The target is a DUF721 domain-containing protein from Reichenbachiellaceae, or possibly one domain of it: MKEDPIKSFRNAFQGFLKEENLEHTYKQKQVIADWEKIMGKTIASRTTKMFFNQKTLFVKLSSAPLKSEMQNSKAQIIELIEKEIGKGEVEDVRFL

The starting binder is an antibody Fv with a heavy and a light chain: VH: QVQLVESGGGVVRPGRSLRLSCAASGFTFSSFDFNWVRQAPGKGLEWVAYIISTTGETYYRDSVKGRFTISRDDSKNTLYLQMNSLRTEDTAVYYCARDVDLPLQKLDGEDIIDVWGLGTTVTVSS VL: DIVMTQSPLSLSVTPGEPASISCRSSQSLQDILGYNLLDWYLQKPGHSPQLLIYLASNRESGVPDRFSGSGSGTEYTLKISRVEAEDVGVYYCMQSLHLPLTFGQGTKLEIK

This is the structural model for those sequences.
């Protein structure tokens, strides 16, 4: 049985990323890059700044009423993020 | 009397460029996000591009990414679509469309497209 | 991309009779705030689209009350209780949950 060349490349690349810090940084950048894909147009269009500090994602929103509503939905938001990057990468989300 | 009026359409050959304008009146232009939506002859509606008022961030459908550029000039109340490397499949009526943020207590946080322009026709043919 | 499927694609209605148009999405259009991000537009012959219904069931200002929208998740319906001659045109559903914004194929309504 011959190994699929594409699968072999994927395994090698994922091995390179598995250095703990490199993999975590890559996943955090993926969340920021894919924010509209994760949260939808409405949230993304009102997001003016995003950054991580440790495992806390900070999100600046341009709408104070939306900020209020999002603070009540943190568990759902973390679940949506976890569907994209896996569990354990984001422990809290804070809205500014 | 909110109004959007597109201009700059025309007949061009494949590979050429056009710039569409959408002149806005009757509202505070800088407070709104905008879309371009197109409709090929005898076909349905197809979203093209979107620009955010607060950040200026832009989004495009895959088939135009790298060829089209949406932009806005808030001092002129005008939205633009720069269309480069035009193809025959870009032939359509092009509409600009305004996003409006819904009132706070009932539907806050949700945008809707509430106003469409009159449309401008782009024909790409050899 | 979220695929929007309208049915029927063409509809011929006797004046005064009801009409119903369905729209199905390839995934739920409900956002984390609980809203269903599905809008309905009418494009009358020779005109640009105009908003009829937003967020599945809210009628836009100036739209007659014979138009109503309903549905949630992946299935939505636009109803016209009594069709009038001015209602002719093409009806589109659109989802606004994710970019790219996507429309149904359109439903052409004609009077018999």
């Amino acid at each position: 049985m011959k190994e699929d060349p594409i699968k072999s490349f994927r395994n090698a690349f994922q091995g390179f990323l598995k250095e703990e810090n490199l993999e975590h940084t890559y996943k955090q950048k993926q969340v920021i890059a894919d924010w509209e894909k994760i949260m939808g147009k409405t949230i993304a269009s009102r997001t003016t700044k995003m950054f991580f500090n440790q495992k806390t994602l900070f999100v600046k929103l341009s709408s104070a009423p939306l900020k209020s509503e999002m603070q009540n939905s943190k568990a759902q938001i973390i679940e949506l993020i976890e569907k994209e990057i896996g569990k354990g990468e984001v422990e809290d989300v804070r809205f500014l | 009397q909110v109004q959007l009026v597109e201009s700059g359409g025309g007949v061009v050959r494949p590979g050429r460029s056009l710039r569409l304008s959408c002149a806005a009146s009757g509202f505070t232009f800088s407070s709104f996000d905008f879309n371009w939506v197109r409709q090929a002859p005898g076909k349905g509606l197809e979203w093209v591009a979107y620009i955010i008022s607060t950040t200026g961030e832009t989004y495009y459908r895959d088939s135009v990414k790298g060829r089209f550029t949406i932009s806005r000039d808030d001092s002129k109340n005008t939205l633009y679509l720069q269309m480069n490397s035009l193809r025959t499949e870009d032939t359509a009526v092009y509409y600009c469309a305004r996003d409006v943020d819904l009132p706070l207590q009932k539907l806050d946080g949700e945008d809707i497209i509430d106003v469409w322009g009159l449309g401008t026709t782009v024909t790409v043919s050899s | 991309d979220i695929v929007m499927t309208q049915s029927p694609l063409s509809l011929s209605v006797t004046p005064g009779e009801p009409a119903s148009i369905s729209c199905r999405s390839s995934q739920s259009l409900q956002d984390i705030l609980g809203y269903n991000l599905l809008d309905w537009y009418l494009q009358k012959p020779g005109h640009s689209p105009q908003l009829l219904i937003y967020l599945a069931s809210n009628r836009e200002s100036g739209v007659p009350d014979r138009f109503s929208g309903s549905g949630s998740g992946t299935e939505y319906t636009l109803k016209i209780s009594r069709v009038e001659a001015e209602d002719v045109g093409v009806y589109y559903c659109m989802q606004s949950l994710h970019l790219p914004l996507t429309f149904g194929q359109g439903t052409k309504l004609e009077i018999k």

The site is mostly helical. In the starting design, target K41 forms salt bridges with heavy D99 and D111 and lies against heavy Y50, while target R46 pairs with heavy D101 and D111. Light CDR3 meets target E36, K37 and K41, and light CDR1 reaches target E69 and I77.

Numbering runs sequentially along each chain and follows no antibody scheme. Binder residues are marked heavy or light, and all others belong to the target. Every structure and binding effect here is computed, not measured.

Round 1 makes three swaps, heavy S53R + heavy D111L + light L99F, and the result is predicted to bind more tightly than the start. Heavy D111 gives up its salt bridges to K41 and R46 for a leucine that only grazes that area. Heavy R53 brings a positive charge near R46, where serine had no lasting contact. Light F99 keeps the leucine's contacts with E36 and K41, and neighbouring light H98 gains a hydrogen bond to E36. These contacts do not readily explain the gain, and no single swap can take the credit. The trio becomes the running best.

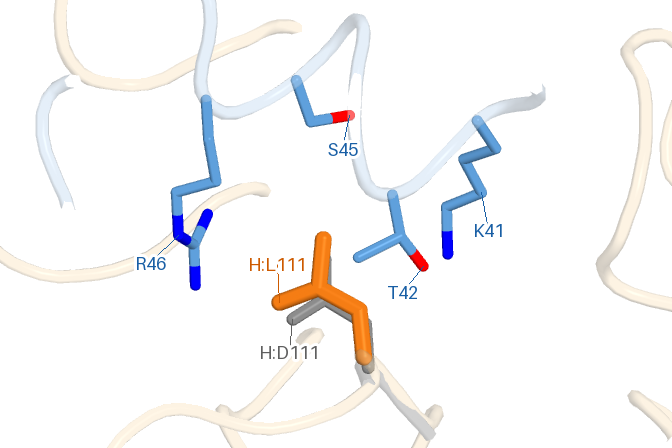
Heavy D111L, with the old side chain in gray, the new one in orange, and target K41, T42, S45 and R46 in blue. Only one of the repeated predictions is pictured each time, with dashes for its possible hydrogen bonds; the text goes by what most predictions agree on, which may be fewer bonds.

Round 2, heavy R53S + light H98R + light F99L, scores below the running best. Two of the swaps restore starting residues. The other removes a histidine that hydrogen bonds to both the backbone and side chain of E36 and rests against K37. Arginine might seem a natural partner for glutamate, yet it only skims this stretch. The lost bonds are a plausible cause, though the reversions may contribute.

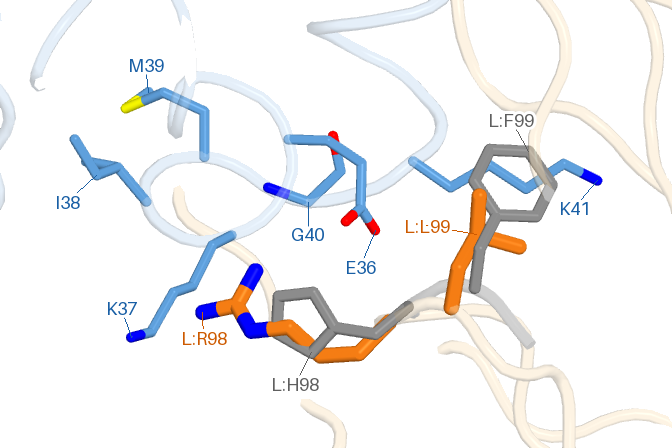
Light H98R + light F99L beside target residues E36 through K41.

In round 3, light S96N is predicted to improve binding. The serine hardly reached K41, whereas asparagine lies against it and forms a hydrogen bond. Because this swap comes alone, the gain belongs to it, probably because the longer side chain brings a polar group within reach of the lysine. It is carried forward.

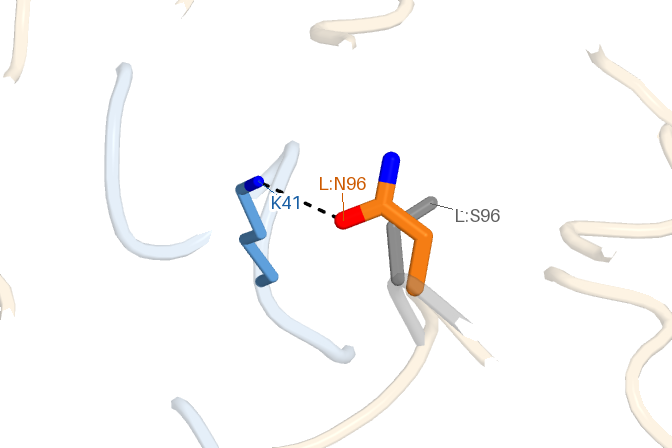
Light S96N next to target K41.

Round 4 tries heavy Y50N + heavy Y59R, which scores far below the running best. Heavy Y50 had rested against K41 and heavy Y59 against E36. The variant cannot be placed reliably on the target, so its contacts are unknown. Losing two broad aromatic surfaces may be the problem, and both tyrosines stay.

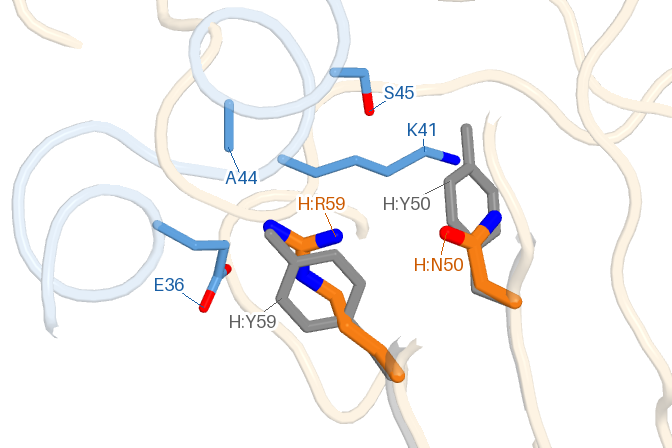
Heavy Y50N + heavy Y59R, laid onto the earlier design's pose, with target E36, K41, A44 and S45.

With heavy L111V in round 5, the modelled interaction gets weaker. In the running best, the leucine now sits against both K41 and R46. Valine touches T42 and R46 but loses K41. Lysine and arginine have long hydrocarbon stems beneath their charges, and leucine's extra carbon probably lets it span the two. Leucine is retained.

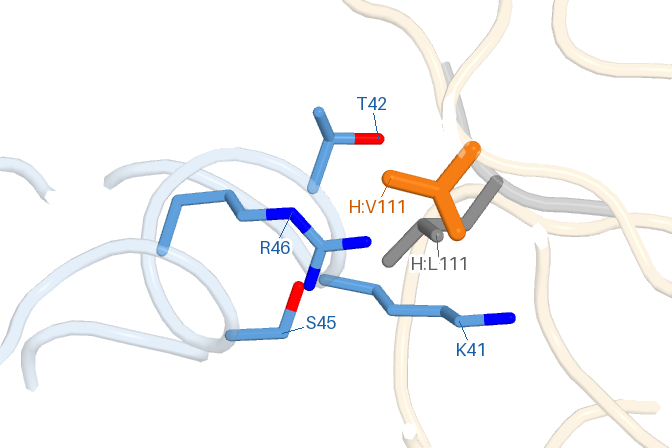
Heavy L111V among target K41, T42, S45 and R46.

Round 6 pairs heavy Y50R + light H98R and is expected to hurt binding greatly. It removes the ring beside K41 and the histidine that bonds to E36, and no trustworthy pose emerges to show what the arginines do. A positive charge next to K41 is plausibly unwelcome, but the two effects cannot be separated. Neither swap is kept.

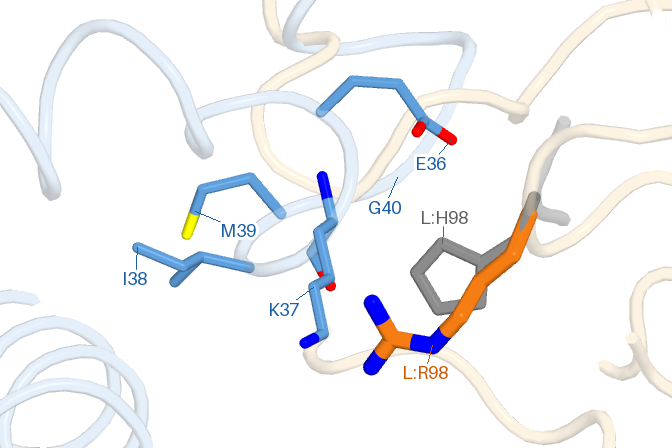
Light H98R, laid onto the earlier design's pose, with target E36 through G40.

Round 7 introduces heavy D108A + heavy E110Q, and the modelled interaction gets stronger. Heavy D108 had only brushed P65, and in the starting design it lay near the similarly negative E69. Alanine settles against E69, while heavy Q110 keeps the hydrogen bond to T42 and fits more closely against it. Elsewhere, heavy L104 meets P65, heavy L111 gains a backbone hydrogen bond to T42, and light L33 reaches M70. Shedding two negative charges may let the loop seat better. Both swaps join the running best.

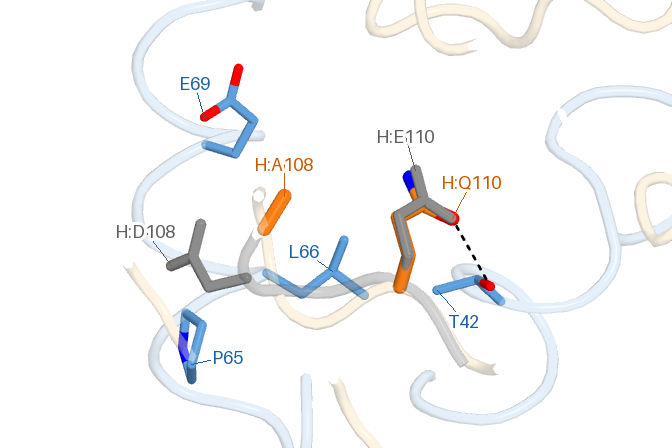
Heavy D108A + heavy E110Q near target T42, P65, L66 and E69, with the old binder laid onto the new pose.

Round 8, heavy I52T + heavy D101E + heavy A108S, scores about level with the running best. Heavy T52 still touches S45, heavy E101 keeps the salt bridge to R46 and adds a hydrogen bond to S63, and heavy S108 adds one to E69. Light L33 loses M70. New hydrogen bonds need not bring a net gain, perhaps because polar groups must give up water to form them. The running best is unchanged.

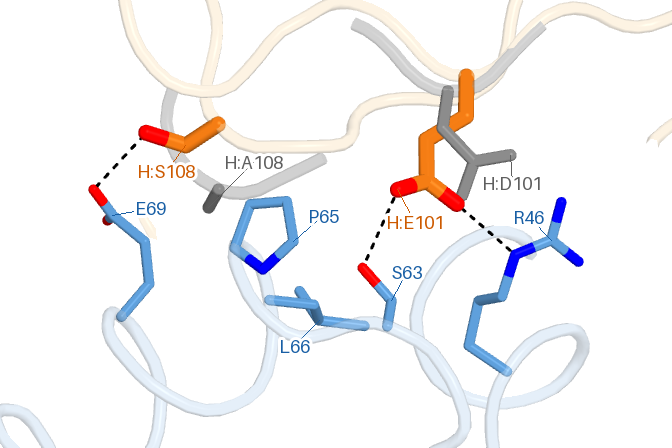
Heavy A108S + heavy D101E with target R46, S63, P65, L66 and E69.

In round 9, heavy D33F + heavy R53W + heavy A108V is predicted to impair binding. Heavy D33 by now forms a salt bridge with R46, which phenylalanine trades for contact with S45. Heavy W53 loses the arginine's contact with R46. Heavy V108 touches more of the target, adding P65 and L66, but heavy L111 loosens from K41 and T42, and light I32 from I77. The losses around R46 and elsewhere seem to outweigh the added nonpolar contact, and the set is dropped.

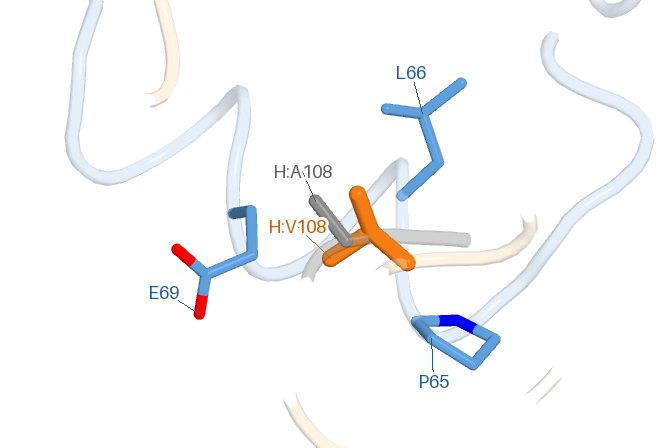
Heavy A108V facing target P65, L66 and E69.

The round 10 variant, heavy D99Y + heavy L104I, is predicted to bind more weakly. Heavy Y99 lies against K41 but cannot replace the aspartate's salt bridge, and heavy Y50 shifts from K41 to S45. Heavy I104 meets P65 just as leucine did. The lost charge pair is therefore the likelier cause, although neither swap is tested alone. Both are discarded.

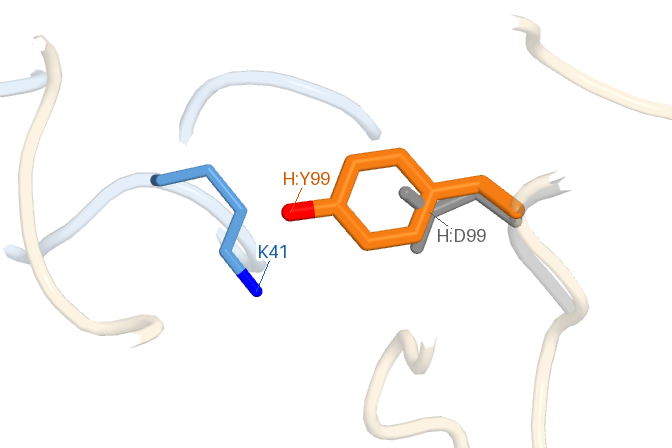
Heavy D99Y beside target K41.

Round 11 combines heavy Y50L + light L33T, and the modelled interaction gets much weaker. Heavy L50 scarcely reaches K41, where the tyrosine made close contact. Light T33 holds on to E69 but loses M70, and heavy R53 no longer leans on R46. Both replacements are smaller, so they may leave gaps at two separate parts of the site. The running best stands.

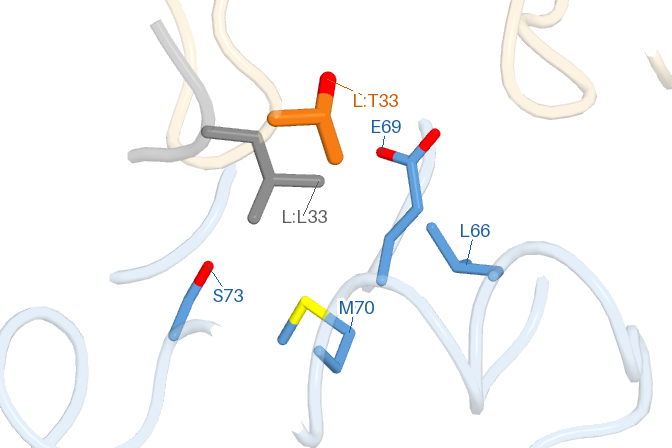
Light L33T with target L66, E69, M70 and S73.

Heavy D33G + heavy D101K, in round 12, is predicted to impair binding severely. Both aspartates formed salt bridges with R46. Glycine offers no lasting contact, and lysine sets its own positive charge beside the arginine. A new backbone hydrogen bond from heavy G109 to R46 apparently cannot make up for turning attraction into repulsion, and heavy T55 also loses T48. The aspartates remain.

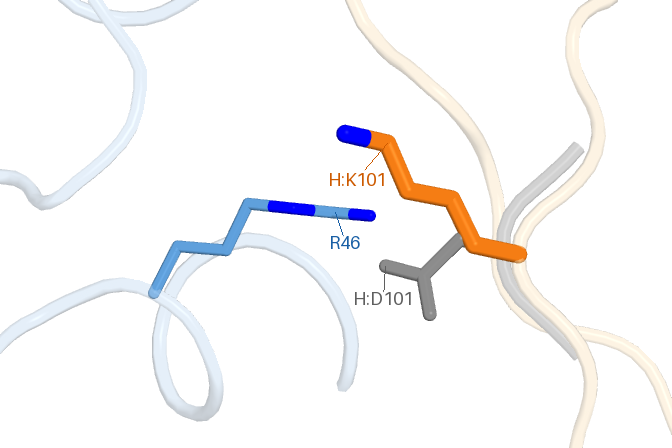
Heavy D101K near target R46, with the old binder laid onto the new pose.

Round 13 tests heavy R53Q + heavy Y59H and leaves predicted binding about the same. Glutamine removes the positive charge near R46 but also most of the contact with it, and these effects may cancel. Heavy Y59 was by now only marginally in touch with E36 and A44, so the histidine's lack of contact probably costs little. Neither swap is adopted.

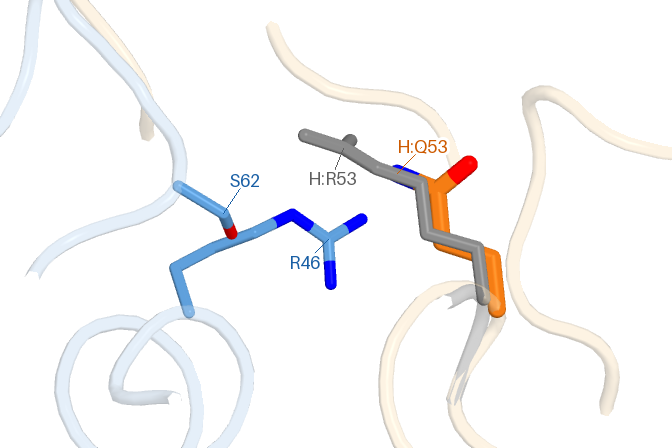
Heavy R53Q near target R46 and S62.

In round 14, heavy R53P alone scores on a par with the running best. Proline, like glutamine, makes only glancing contact with R46. That such different side chains fare alike suggests that arginine contributes little on balance here, even though it arrived as part of an improvement. It stays by default.

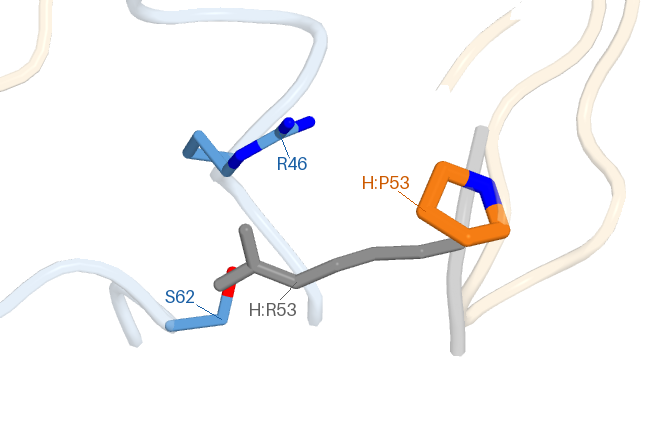
Heavy R53P near target R46 and S62.

Round 15 brings heavy D33E + heavy D99W + heavy A108Y, a design predicted to bind far more weakly. Heavy E33 keeps its charge but loses the salt bridge to R46. Heavy W99 replaces the salt bridge to K41 with plain contact, and heavy Y50 again moves off that lysine. Heavy Y108 finds no stable partner where alanine met E69. Disturbing both basic residues at once probably accounts for much of the drop, and nothing is carried forward.

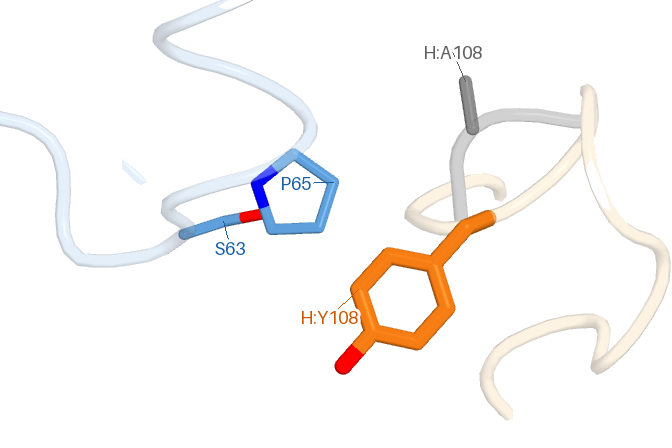
Heavy A108Y near target S63 and P65, with the old binder laid onto the new pose.

Round 16, heavy I52V + light D31N, is expected to help binding. Valine touches S45 as isoleucine did, and light position 31 has no persistent target contact before or after. Heavy Q110 even loses its hydrogen bond to T42. The contacts do not explain this gain or show which swap supplies it. The pair enters the running best.

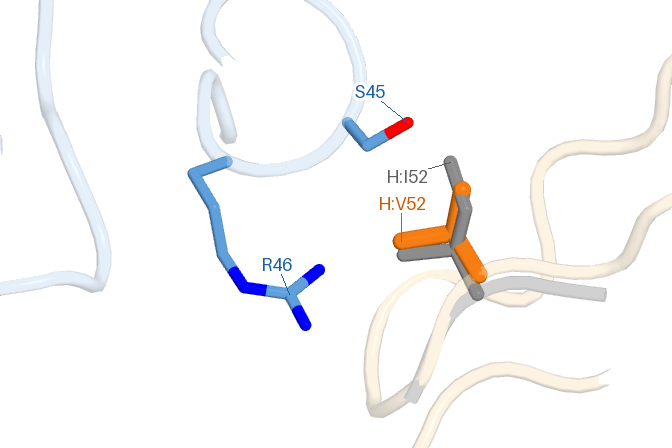
Heavy I52V beside target S45 and R46.

With heavy L104V + light F99Y, round 17 scores below the running best. Heavy V104 still meets P65, and light Y99 keeps the phenylalanine's contacts with E36 and K41 while adding a hydrogen bond to S45. Nothing in these contacts accounts for the decline, though the shorter valine or the cost of burying a hydroxyl could play a part. Both swaps are set aside.

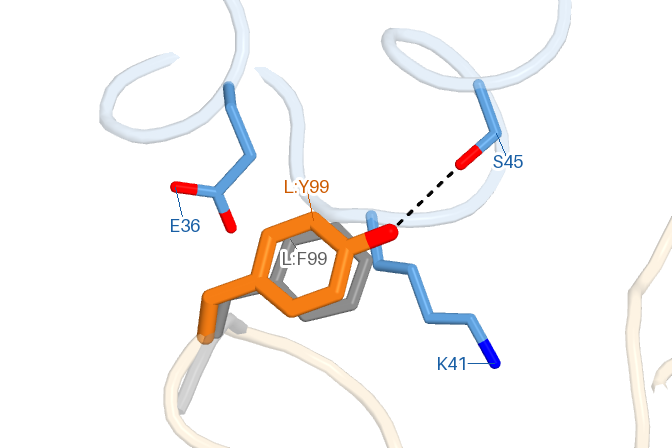
Light F99Y with target E36, K41 and S45.

In round 18, light I32L + light N96T is expected to hurt binding. Light I32 nestles among M39, Q76, I77 and L80, and leucine keeps all but Q76. Light T96 loses the hydrogen bond to K41 and hardly reaches it, much like the original serine, while heavy L111 loses its backbone bond to T42. Given round 3, the missing asparagine is the likelier cause. The running best is kept.

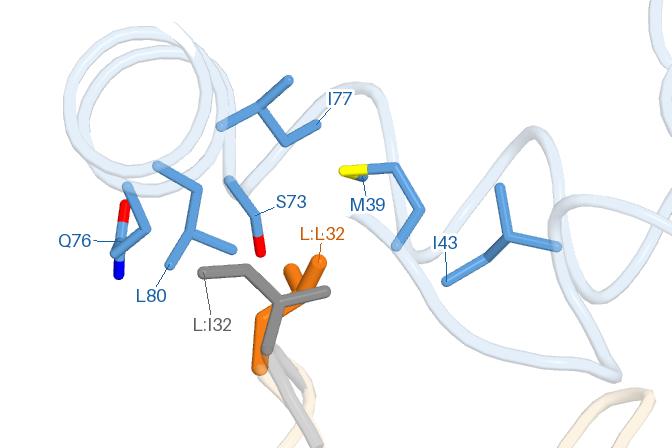
Light I32L among target M39, I43, S73, Q76, I77 and L80.

The best design overall is the one from round 16, which is predicted to bind far more tightly than the start and has a confidently modelled interface. It carries heavy I52V + S53R + D108A + E110Q + D111L and light D31N + S96N + L99F.

Its sequence is: VH: QVQLVESGGGVVRPGRSLRLSCAASGFTFSSFDFNWVRQAPGKGLEWVAYIVRTTGETYYRDSVKGRFTISRDDSKNTLYLQMNSLRTEDTAVYYCARDVDLPLQKLAGQLIIDVWGLGTTVTVSS VL: DIVMTQSPLSLSVTPGEPASISCRSSQSLQNILGYNLLDWYLQKPGHSPQLLIYLASNRESGVPDRFSGSGSGTEYTLKISRVEAEDVGVYYCMQNLHFPLTFGQGTKLEIK

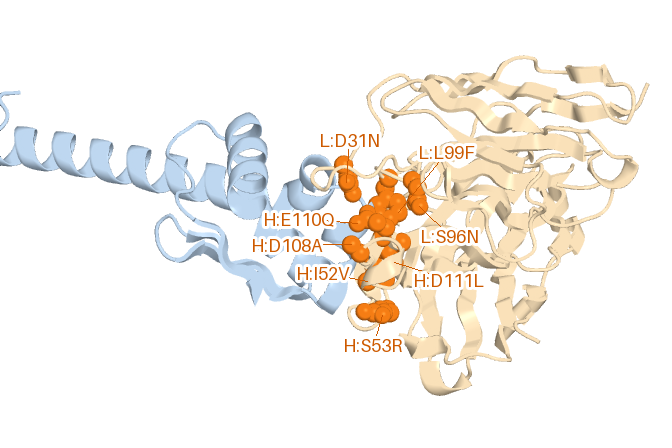
The whole final complex, with the target in pale blue, the binder in pale orange, and side chains that differ from the start as orange spheres.

The predictions favor a binder built around target K41 and R46, serving both their charges and their hydrocarbon stems. For K41, that means an acid at heavy 99, asparagine at light 96 and tyrosine at heavy 50. For R46, it means aspartate at heavy 33 and an acid at heavy 101, where glutamate appears tolerated. Between the two, leucine at heavy 111 is preferred to valine.

Around this core, the favored design holds E36 with light H98 and the backbone of light F99. It covers the other side of the site with aliphatic residues: light I32 against M39, I77 and L80, light L33 against E69 and M70, and heavy L104 against P65. A small neutral residue at heavy 108, beside E69, together with glutamine at heavy 110, fares better than the original acids, while heavy 53 accepts quite different side chains.

The predictions argue against replacing the acids at heavy 33, 99 and 101 with aromatic or positive residues, giving up heavy Y50, or putting arginine at light 98, although that evidence comes from combined swaps. Extra bulk or an extra hydrogen bond is no guarantee of a predicted gain, and should not come at the expense of the remaining salt bridges to K41 and R46.